# Fitting a nanobody to a RidA family protein

The surface covered by this nanobody, on a RidA family protein from Gemmatimonadetes, consisted mostly of loops with a few strand residues. It mixed hydrophobic side chains with scattered charges and glycine-rich stretches of accessible backbone.

Target sequence: MAEMMHSVEYLGGRPNSPFSEAVRVGNVLYLAGKLGTVPGEGLVEGGIIPETQQTMRNIEDALERYGSSLDEVVKCTVFLADIADFGDMSRTYMEFFPNDRPARSALAVGGLVLNARVEIECIATVGLPGGDDGDGGS

Starting nanobody (VHH): EVQLVESGGGLVQPGGSLTLSCAASGSTFGIFARAWYRQAPGKKRELVAGILIDGETAYADSVKGRFTISRDNAKNSVYLQMNSLRAEDTAVYYCAVFRAMSSAGGHWGQGTLVTVSS

Here is the predicted structure of the unmutated complex.
């Protein structure tokens, strides 16, 4: 039983993939980085603003698949192909966190695959404690 | 160490087609993304097409609808089907592989020349 409280779940991995889409450790969910791609269509056009929007939507979608949400994100790390995009990235990113904002690091890197302008990885809580019900009275 | 071997380049008339191949060998575990880049004389190297391990793709605007990237994971190979070739497609085409989504620095092949004569 103690092993269950400390179990690690590797989620969304594909055969021969060098990483999982997410790893759950207790009540914490660690997501792999996301790009601004749309399934079946590839990287969205239009530069940093639409890419940030789509990246955040892809993060939200992954969180929901694994039982979490953007409201449970506690940390994000933003990788930029060009630091000049920081302002537009940051303003767009903030639209997805209208209340409490997670901790954040943002930095430029030497390049991203697919000529992406941004990649974002996030850490979230999952399976929150205490509540027995989703609190039908709140 | 990964080794990349490109093939399929050559001389072709405008409107023609070529298929480029890139086979990876050696230390191929963990390749996350594969891509074709090209460089014409006096120009910067540019992405032509890329494909992630999950199948997501990206194409340069100049090749959309004409070029298709595909892969064969069992053969550790990636292909570029180039149709409706134009003079501006003349370049050395490079295969590249990457082991991380956000990493600079990939492993590159030696390149294969594609010449489209008008």
């Amino acid at each position: 039983m103690a092993e269950m409280m400390h179990s690690v779940e590797y989620l969304g991995g594909r055969p021969n993939s060098p990483f999982s889409e997410a790893v759950r450790v207790g009540n914490v969910l660690y997501l792999a980085g996301k790009l601004g791609t749309v399934p079946g269509e590839g990287l969205v056009e239009g530069g940093i603003i639409p890419e940030t929007q789509q990246t955040m939507r892809n993060i939200e979608d992954a969180l929901e698949r694994y039982g979490s949400s953007l409201d449970e994100v506690v940390k994000c790390t933003v990788f930029l192909a060009d630091i000049a995009d920081f302002g537009d990235m940051s303003r767009t990113y903030m639209e997805f966190f209208p209340n409490d904002r997670p901790a954040r690091s943002a930095l430029a890197v030497g390049g991203l695959v697919l000529n992406a302008r941004v990649e974002i990885e996030c850490i979230a809580t999952v399976g929150l404690p205490g509540g027995d019900d989703g609190d039908g009275g709140s | 160490e990964v080794q990349l071997v490109e093939s399929g380049g050559g001389l072709v008339q405008p409107g023609g087609s070529l298929t480029l191949s890139c086979a990876a060998s050696g230390s191929t575990f963990g390749i996350f993304a594969r891509a074709w880049y090209r460089q014409a004389p006096g120009k910067k190297r540019e992405l032509v097409a890329g494909i992630l391990i999950d199948g997501e793709t990206a194409y340069a605007d100049s090749v959309k609808g004409r070029f298709t990237i595909s892969r064969d994971n069992a053969k550790n190979s990636v292909y570029l089907q180039m149709n409706s070739l134009r003079a501006e497609d003349t370049a050395v085409y490079y295969c590249a592989v990457f082991r991380a989504m956000s990493s600079a620095g990939g492993h590159w092949g030696q390149g294969t020349l594609v010449t489209v004569s008008s």

All structures and binding effects here came from computation rather than measurement. Each variant carried one change to the parent sequence, meaning the best design up to that point. Residues are numbered sequentially along each chain, not by an antibody scheme.

## 1. p.Met101Tyr

The p.Met101Tyr variant was set against the starting sequence, and its predicted binding was inferior. The change replaced a flexible CDR3 side chain with an aromatic one, but neither design could be placed reliably on the target, so contacts offered no explanation.

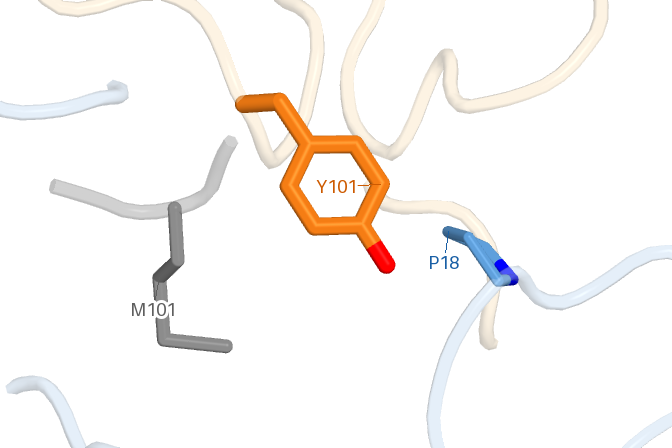
The p.Met101Tyr change near target Pro18, with the old binder overlaid on the new pose (old side chain gray, new orange, target residues blue). Each close-up shows one of several predicted models, with close polar atoms joined by dashes; some don't hold up in repeat predictions, and the text doesn't count them.

## 2. p.Gly30His

When p.Gly30His was applied to CDR1, predicted binding went down. Histidine adds bulk and restricts the backbone relative to glycine, though with both poses uncertain, the cause remained open.

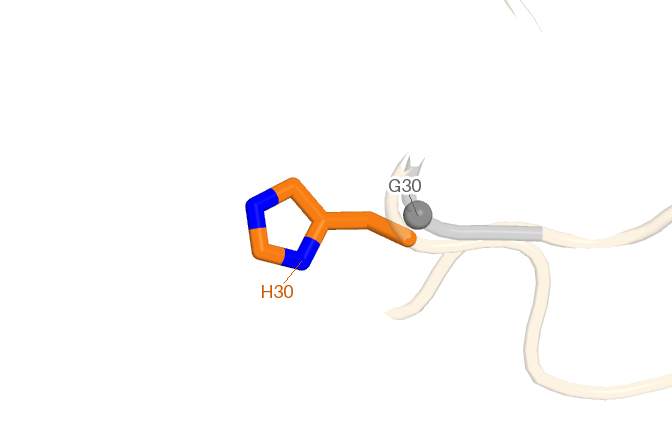
The p.Gly30His change, with the old binder overlaid on the new pose and no target residue near enough to draw.

## 3. p.Asp54Asn

Carrying p.Asp54Asn, the binder formed a weaker modelled interaction than the parent sequence did. This CDR2 change removed a negative charge while preserving shape, but there was no dependable pose to interpret.

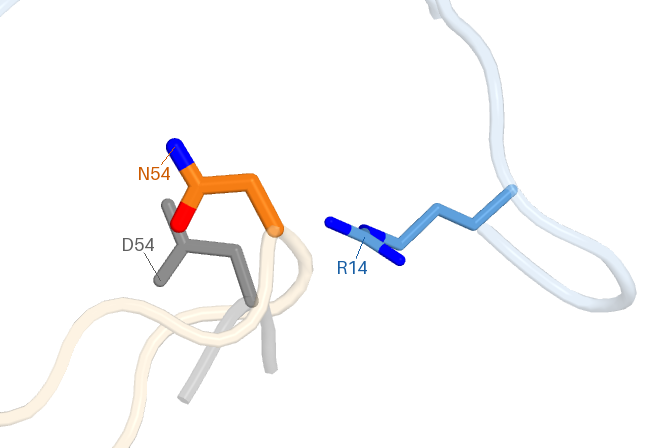
The p.Asp54Asn change beside target Arg14.

## 4. p.Leu52Val

Compared with the parent sequence, p.Leu52Val was inferior in predicted binding. Valine shortened a hydrophobic CDR2 side chain, and the binder's placement was still unresolved. The starting sequence remained the parent.

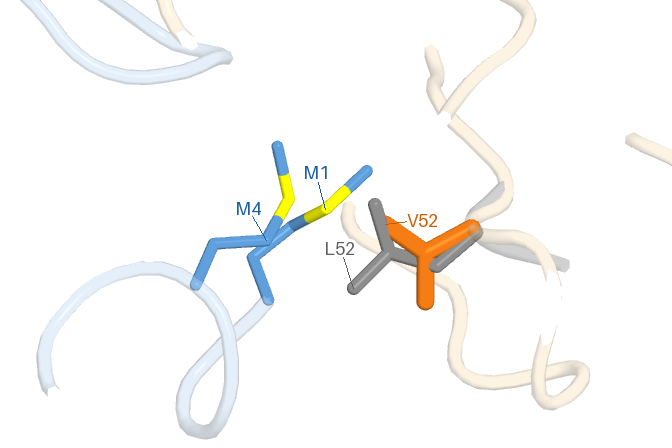
The p.Leu52Val change near target Met1 and Met4, with the old binder overlaid on the new pose.

## 5. p.Glu56Ser

With p.Glu56Ser applied to CDR2, predicted binding rose sharply, and this variant became the parent sequence. Where the Glu56 design had lacked a well-defined pose, Ser56 now rested against target Thr37.

A small, neutral side chain plausibly fitted this loop better than a long, charged one, particularly with target Glu41 nearby. Without a reliable earlier structure, that remained an inference.

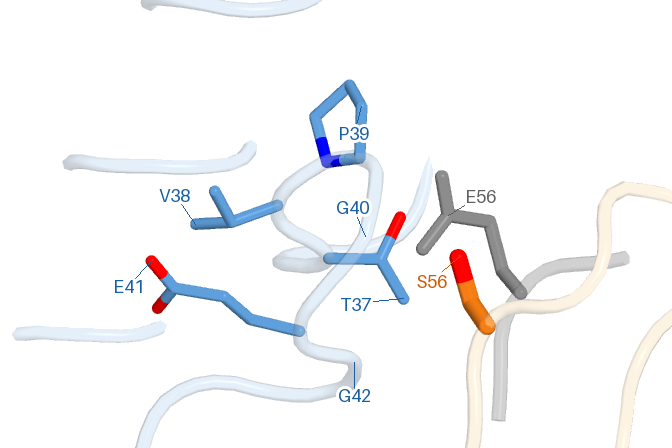
The p.Glu56Ser change beside the target stretch from Thr37 to Gly42.

## 6. p.Ser103Thr

Carrying p.Ser103Thr, the binder formed a far stronger predicted interaction than the parent sequence, and the change was kept. In CDR3, Ser103 had made a backbone-to-backbone hydrogen bond with target Gly111 and touched Val113. Thr103 preserved both contacts and also packed against target Gly111 and Leu112. Elsewhere, binder Leu52 gained contact with target Val113.

Threonine's extra methyl group probably filled space along this hydrophobic loop, and its branching may have favored an extended backbone suited to pairing.

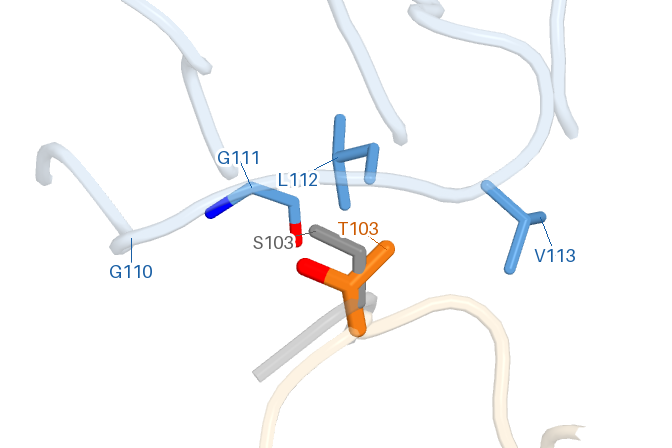
The p.Ser103Thr change against target Gly110, Gly111, Leu112 and Val113.

## 7. p.Met101Leu

Set against the parent sequence, p.Met101Leu showed inferior computed binding and was dropped. Binder Met101 had lain against target Gly33, Leu35 and Glu119, with its backbone hydrogen-bonded to that of Val113. Leucine kept the bond but traded the Gly33 contact for packing on Val113. Its shape may have suited the site less well, though the contacts did not settle why.

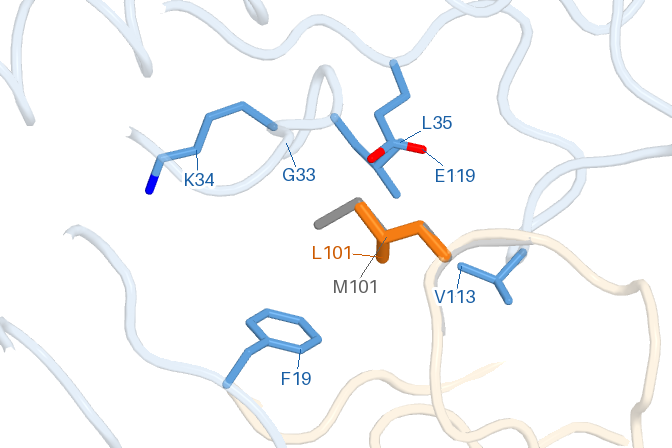
The p.Met101Leu change among target Gly33, Leu35, Val113 and Glu119.

## 8. p.Ala100Gly

When p.Ala100Gly was introduced into CDR3, predicted binding went up, and the change joined Ser56 and Thr103 in the parent sequence. Ala100 had only grazed target Val113, and Gly100 lightly brushed Phe19 and Val113. Such marginal contacts did not explain the gain. Glycine's backbone freedom may have helped the neighboring residues settle.

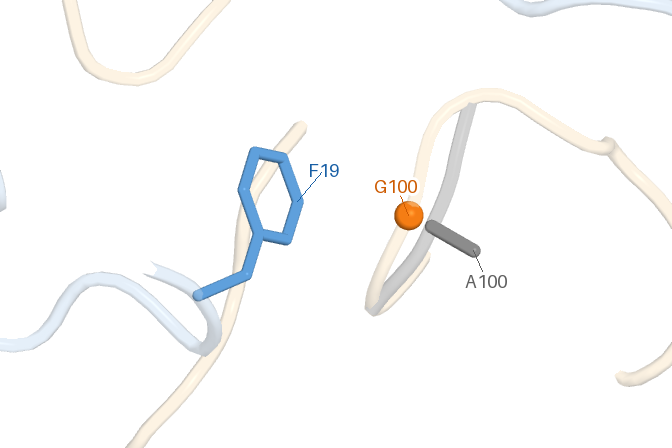
The p.Ala100Gly change near target Phe19.

## 9. p.Leu52Phe

With p.Leu52Phe, the modelled interaction was far weaker than that of the parent sequence. Binder Leu52 had nestled against target Val113 and Leu114. Phenylalanine kept Leu114 but exchanged Val113 for Leu35 and Thr37, and the binder shifted position.

Binder Phe32, Ala33 and Asp54 lost their respective contacts with target Pro18, Val113 and Arg14. The ring was apparently too large to fit without disturbing the wider interface, and leucine stayed.

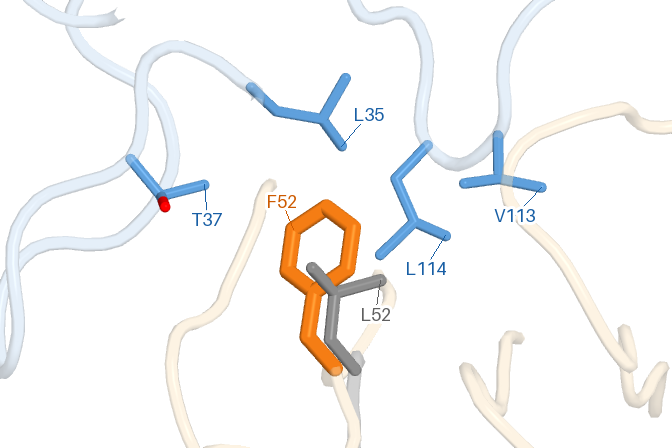
The p.Leu52Phe change among target Leu35, Thr37, Val113 and Leu114.

## 10. p.Ser102Arg

The p.Ser102Arg variant was essentially indistinguishable from the parent sequence in predicted binding and was not kept. In CDR3, Ser102 had skimmed target Gly111, Leu112 and Val113. Arginine reached target Phe79, Val109 and Leu112 and formed a salt bridge with Glu119. The cost of ordering a long, charged side chain and stripping away its water may have cancelled those gains.

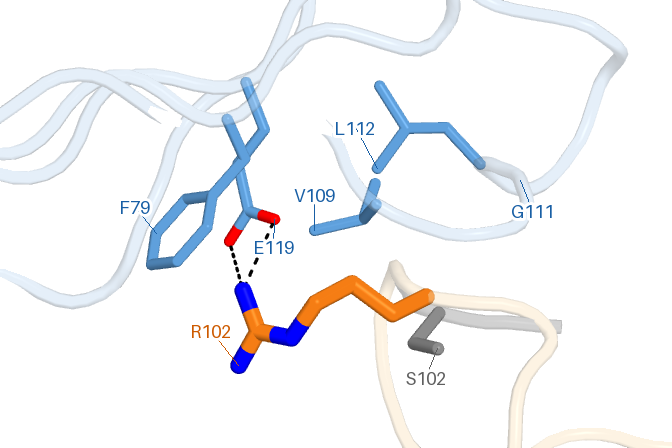
The p.Ser102Arg change with target Phe79, Val109, Leu112 and Glu119.

## 11. p.Phe29Tyr

When p.Phe29Tyr was applied to CDR1, computed binding stayed about flat. Either ring leaned on target Asn16, and the added hydroxyl found no new partner on the target. The parent sequence retained Phe29.

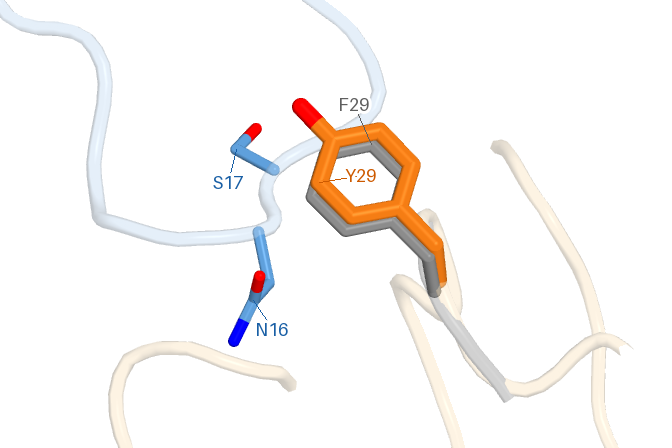
The p.Phe29Tyr change beside target Asn16 and Ser17.

## 12. p.Asp54Trp

Carrying p.Asp54Trp, the binder was predicted to bind more weakly than the parent sequence. Tryptophan kept aspartate's contact with target Arg14 and added Phe19, while binder Ile53 moved from target Ser17 to Asn16.

Both this change and the earlier asparagine removed a negative charge, so attraction to Arg14 may have mattered, although no salt bridge was modelled. Aspartate stayed.

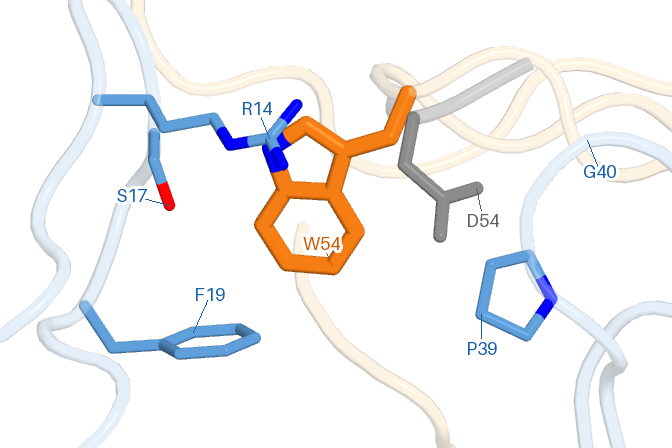
The p.Asp54Trp change near target Arg14, Ser17 and Phe19.

## 13. p.Ala58Val

Against the parent sequence, p.Ala58Val was far inferior in predicted binding and was discarded. Both residues at this CDR2 position contacted target Leu43 and Leu114. With valine, however, binder Ser56 lost touch with target Thr37, and binder Thr57 lost its backbone hydrogen bond to target Leu43. The added bulk probably wedged the paired backbones apart.

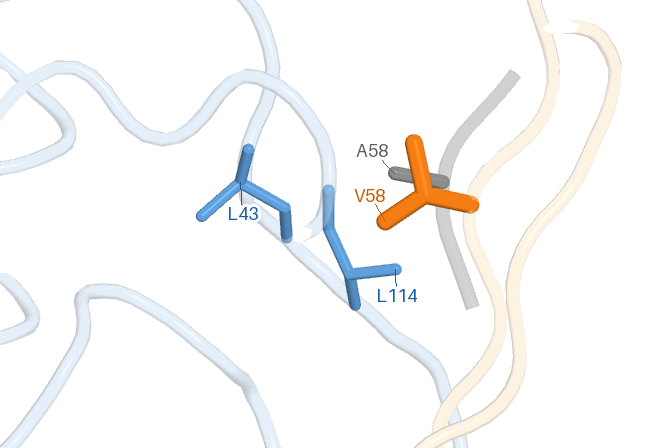
The p.Ala58Val change against target Leu43 and Leu114.

## 14. p.Met101Tyr

When p.Met101Tyr was applied to the current parent sequence, predicted binding stayed roughly level, so methionine remained. Tyrosine preserved methionine's contacts, reached target Phe19 and hydrogen-bonded to the backbone of target Gly33, all without a clear benefit. The same change had been unfavorable in the starting sequence, suggesting that its effect depended on the rest of the binder.

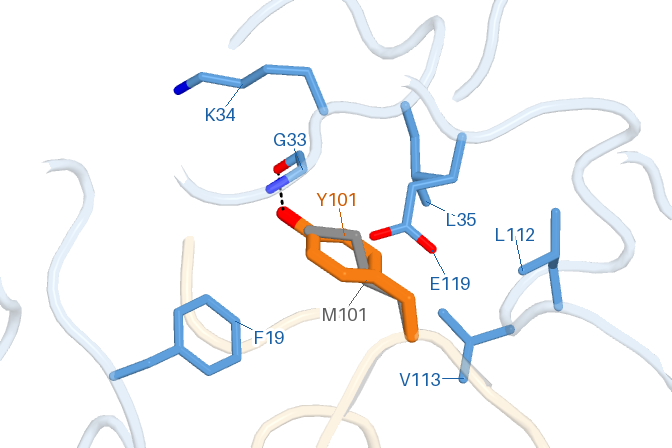
The p.Met101Tyr change among target Phe19, Gly33, Leu35, Val113 and Glu119.

## 15. p.Met101Thr

Carrying p.Met101Thr, the binder formed a modelled interaction that roughly matched that of the parent sequence, which again stayed unchanged. Threonine lost contact with target Gly33 but kept Leu35, Glu119 and the backbone bond to Val113. It also hydrogen-bonded to Glu119, perhaps supplying compensation that leucine had lacked.

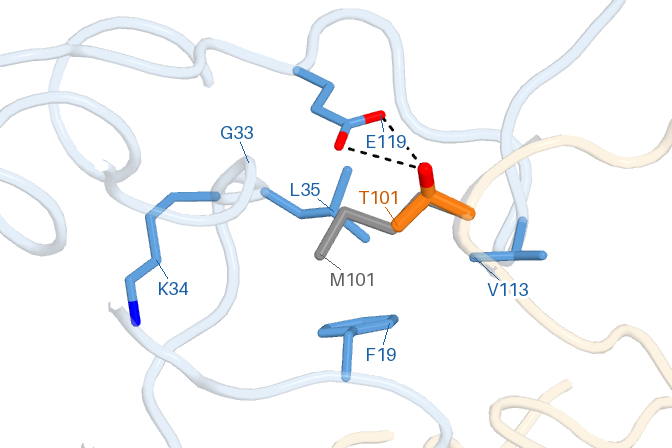
The p.Met101Thr change among target Gly33, Leu35, Val113 and Glu119.

## The resulting design

The best design combined p.Glu56Ser, p.Ala100Gly and p.Ser103Thr. Its predicted binding was far better than that of the starting sequence, and its interface was modelled with confidence.

Final sequence: EVQLVESGGGLVQPGGSLTLSCAASGSTFGIFARAWYRQAPGKKRELVAGILIDGSTAYADSVKGRFTISRDNAKNSVYLQMNSLRAEDTAVYYCAVFRGMSTAGGHWGQGTLVTVSS

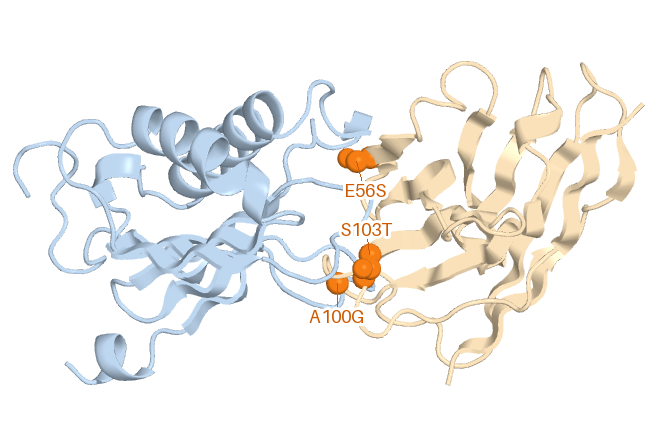
The whole final complex, with the target pale blue, the binder pale orange and the side chains that differ from the start as orange spheres.

## What this target wants from a binder

The predictions favored backbone pairing by all three binder loops: Gly30 with target Asn16, Thr57 with Glu41 and Leu43, Met101 with Val113, and Thr103 with Gly111. Hydrophobic packing centered on target Val113 and Leu114, covered by binder Ala33, Leu47, Leu52, Ala58, Phe98 and Thr103. From the binder's framework, Lys64 added a salt bridge to target Glu45.

In CDR2, the models preferred leucine at 52, aspartate at 54, alanine at 58 and a small, polar serine at 56, which in the final complex also hydrogen-bonded to the backbone of target Gly40. In CDR3, they favored glycine at 100 and threonine at 103. With those in place, position 101 accepted methionine, tyrosine or threonine, but fared worse with leucine.

The predictions argued most strongly against glutamate at 56 and extra bulk at 52 or 58. Larger side chains at 54, 101 and 102 added contacts without improving predicted binding, so the favored approach was a close fit that left the backbone pairing intact.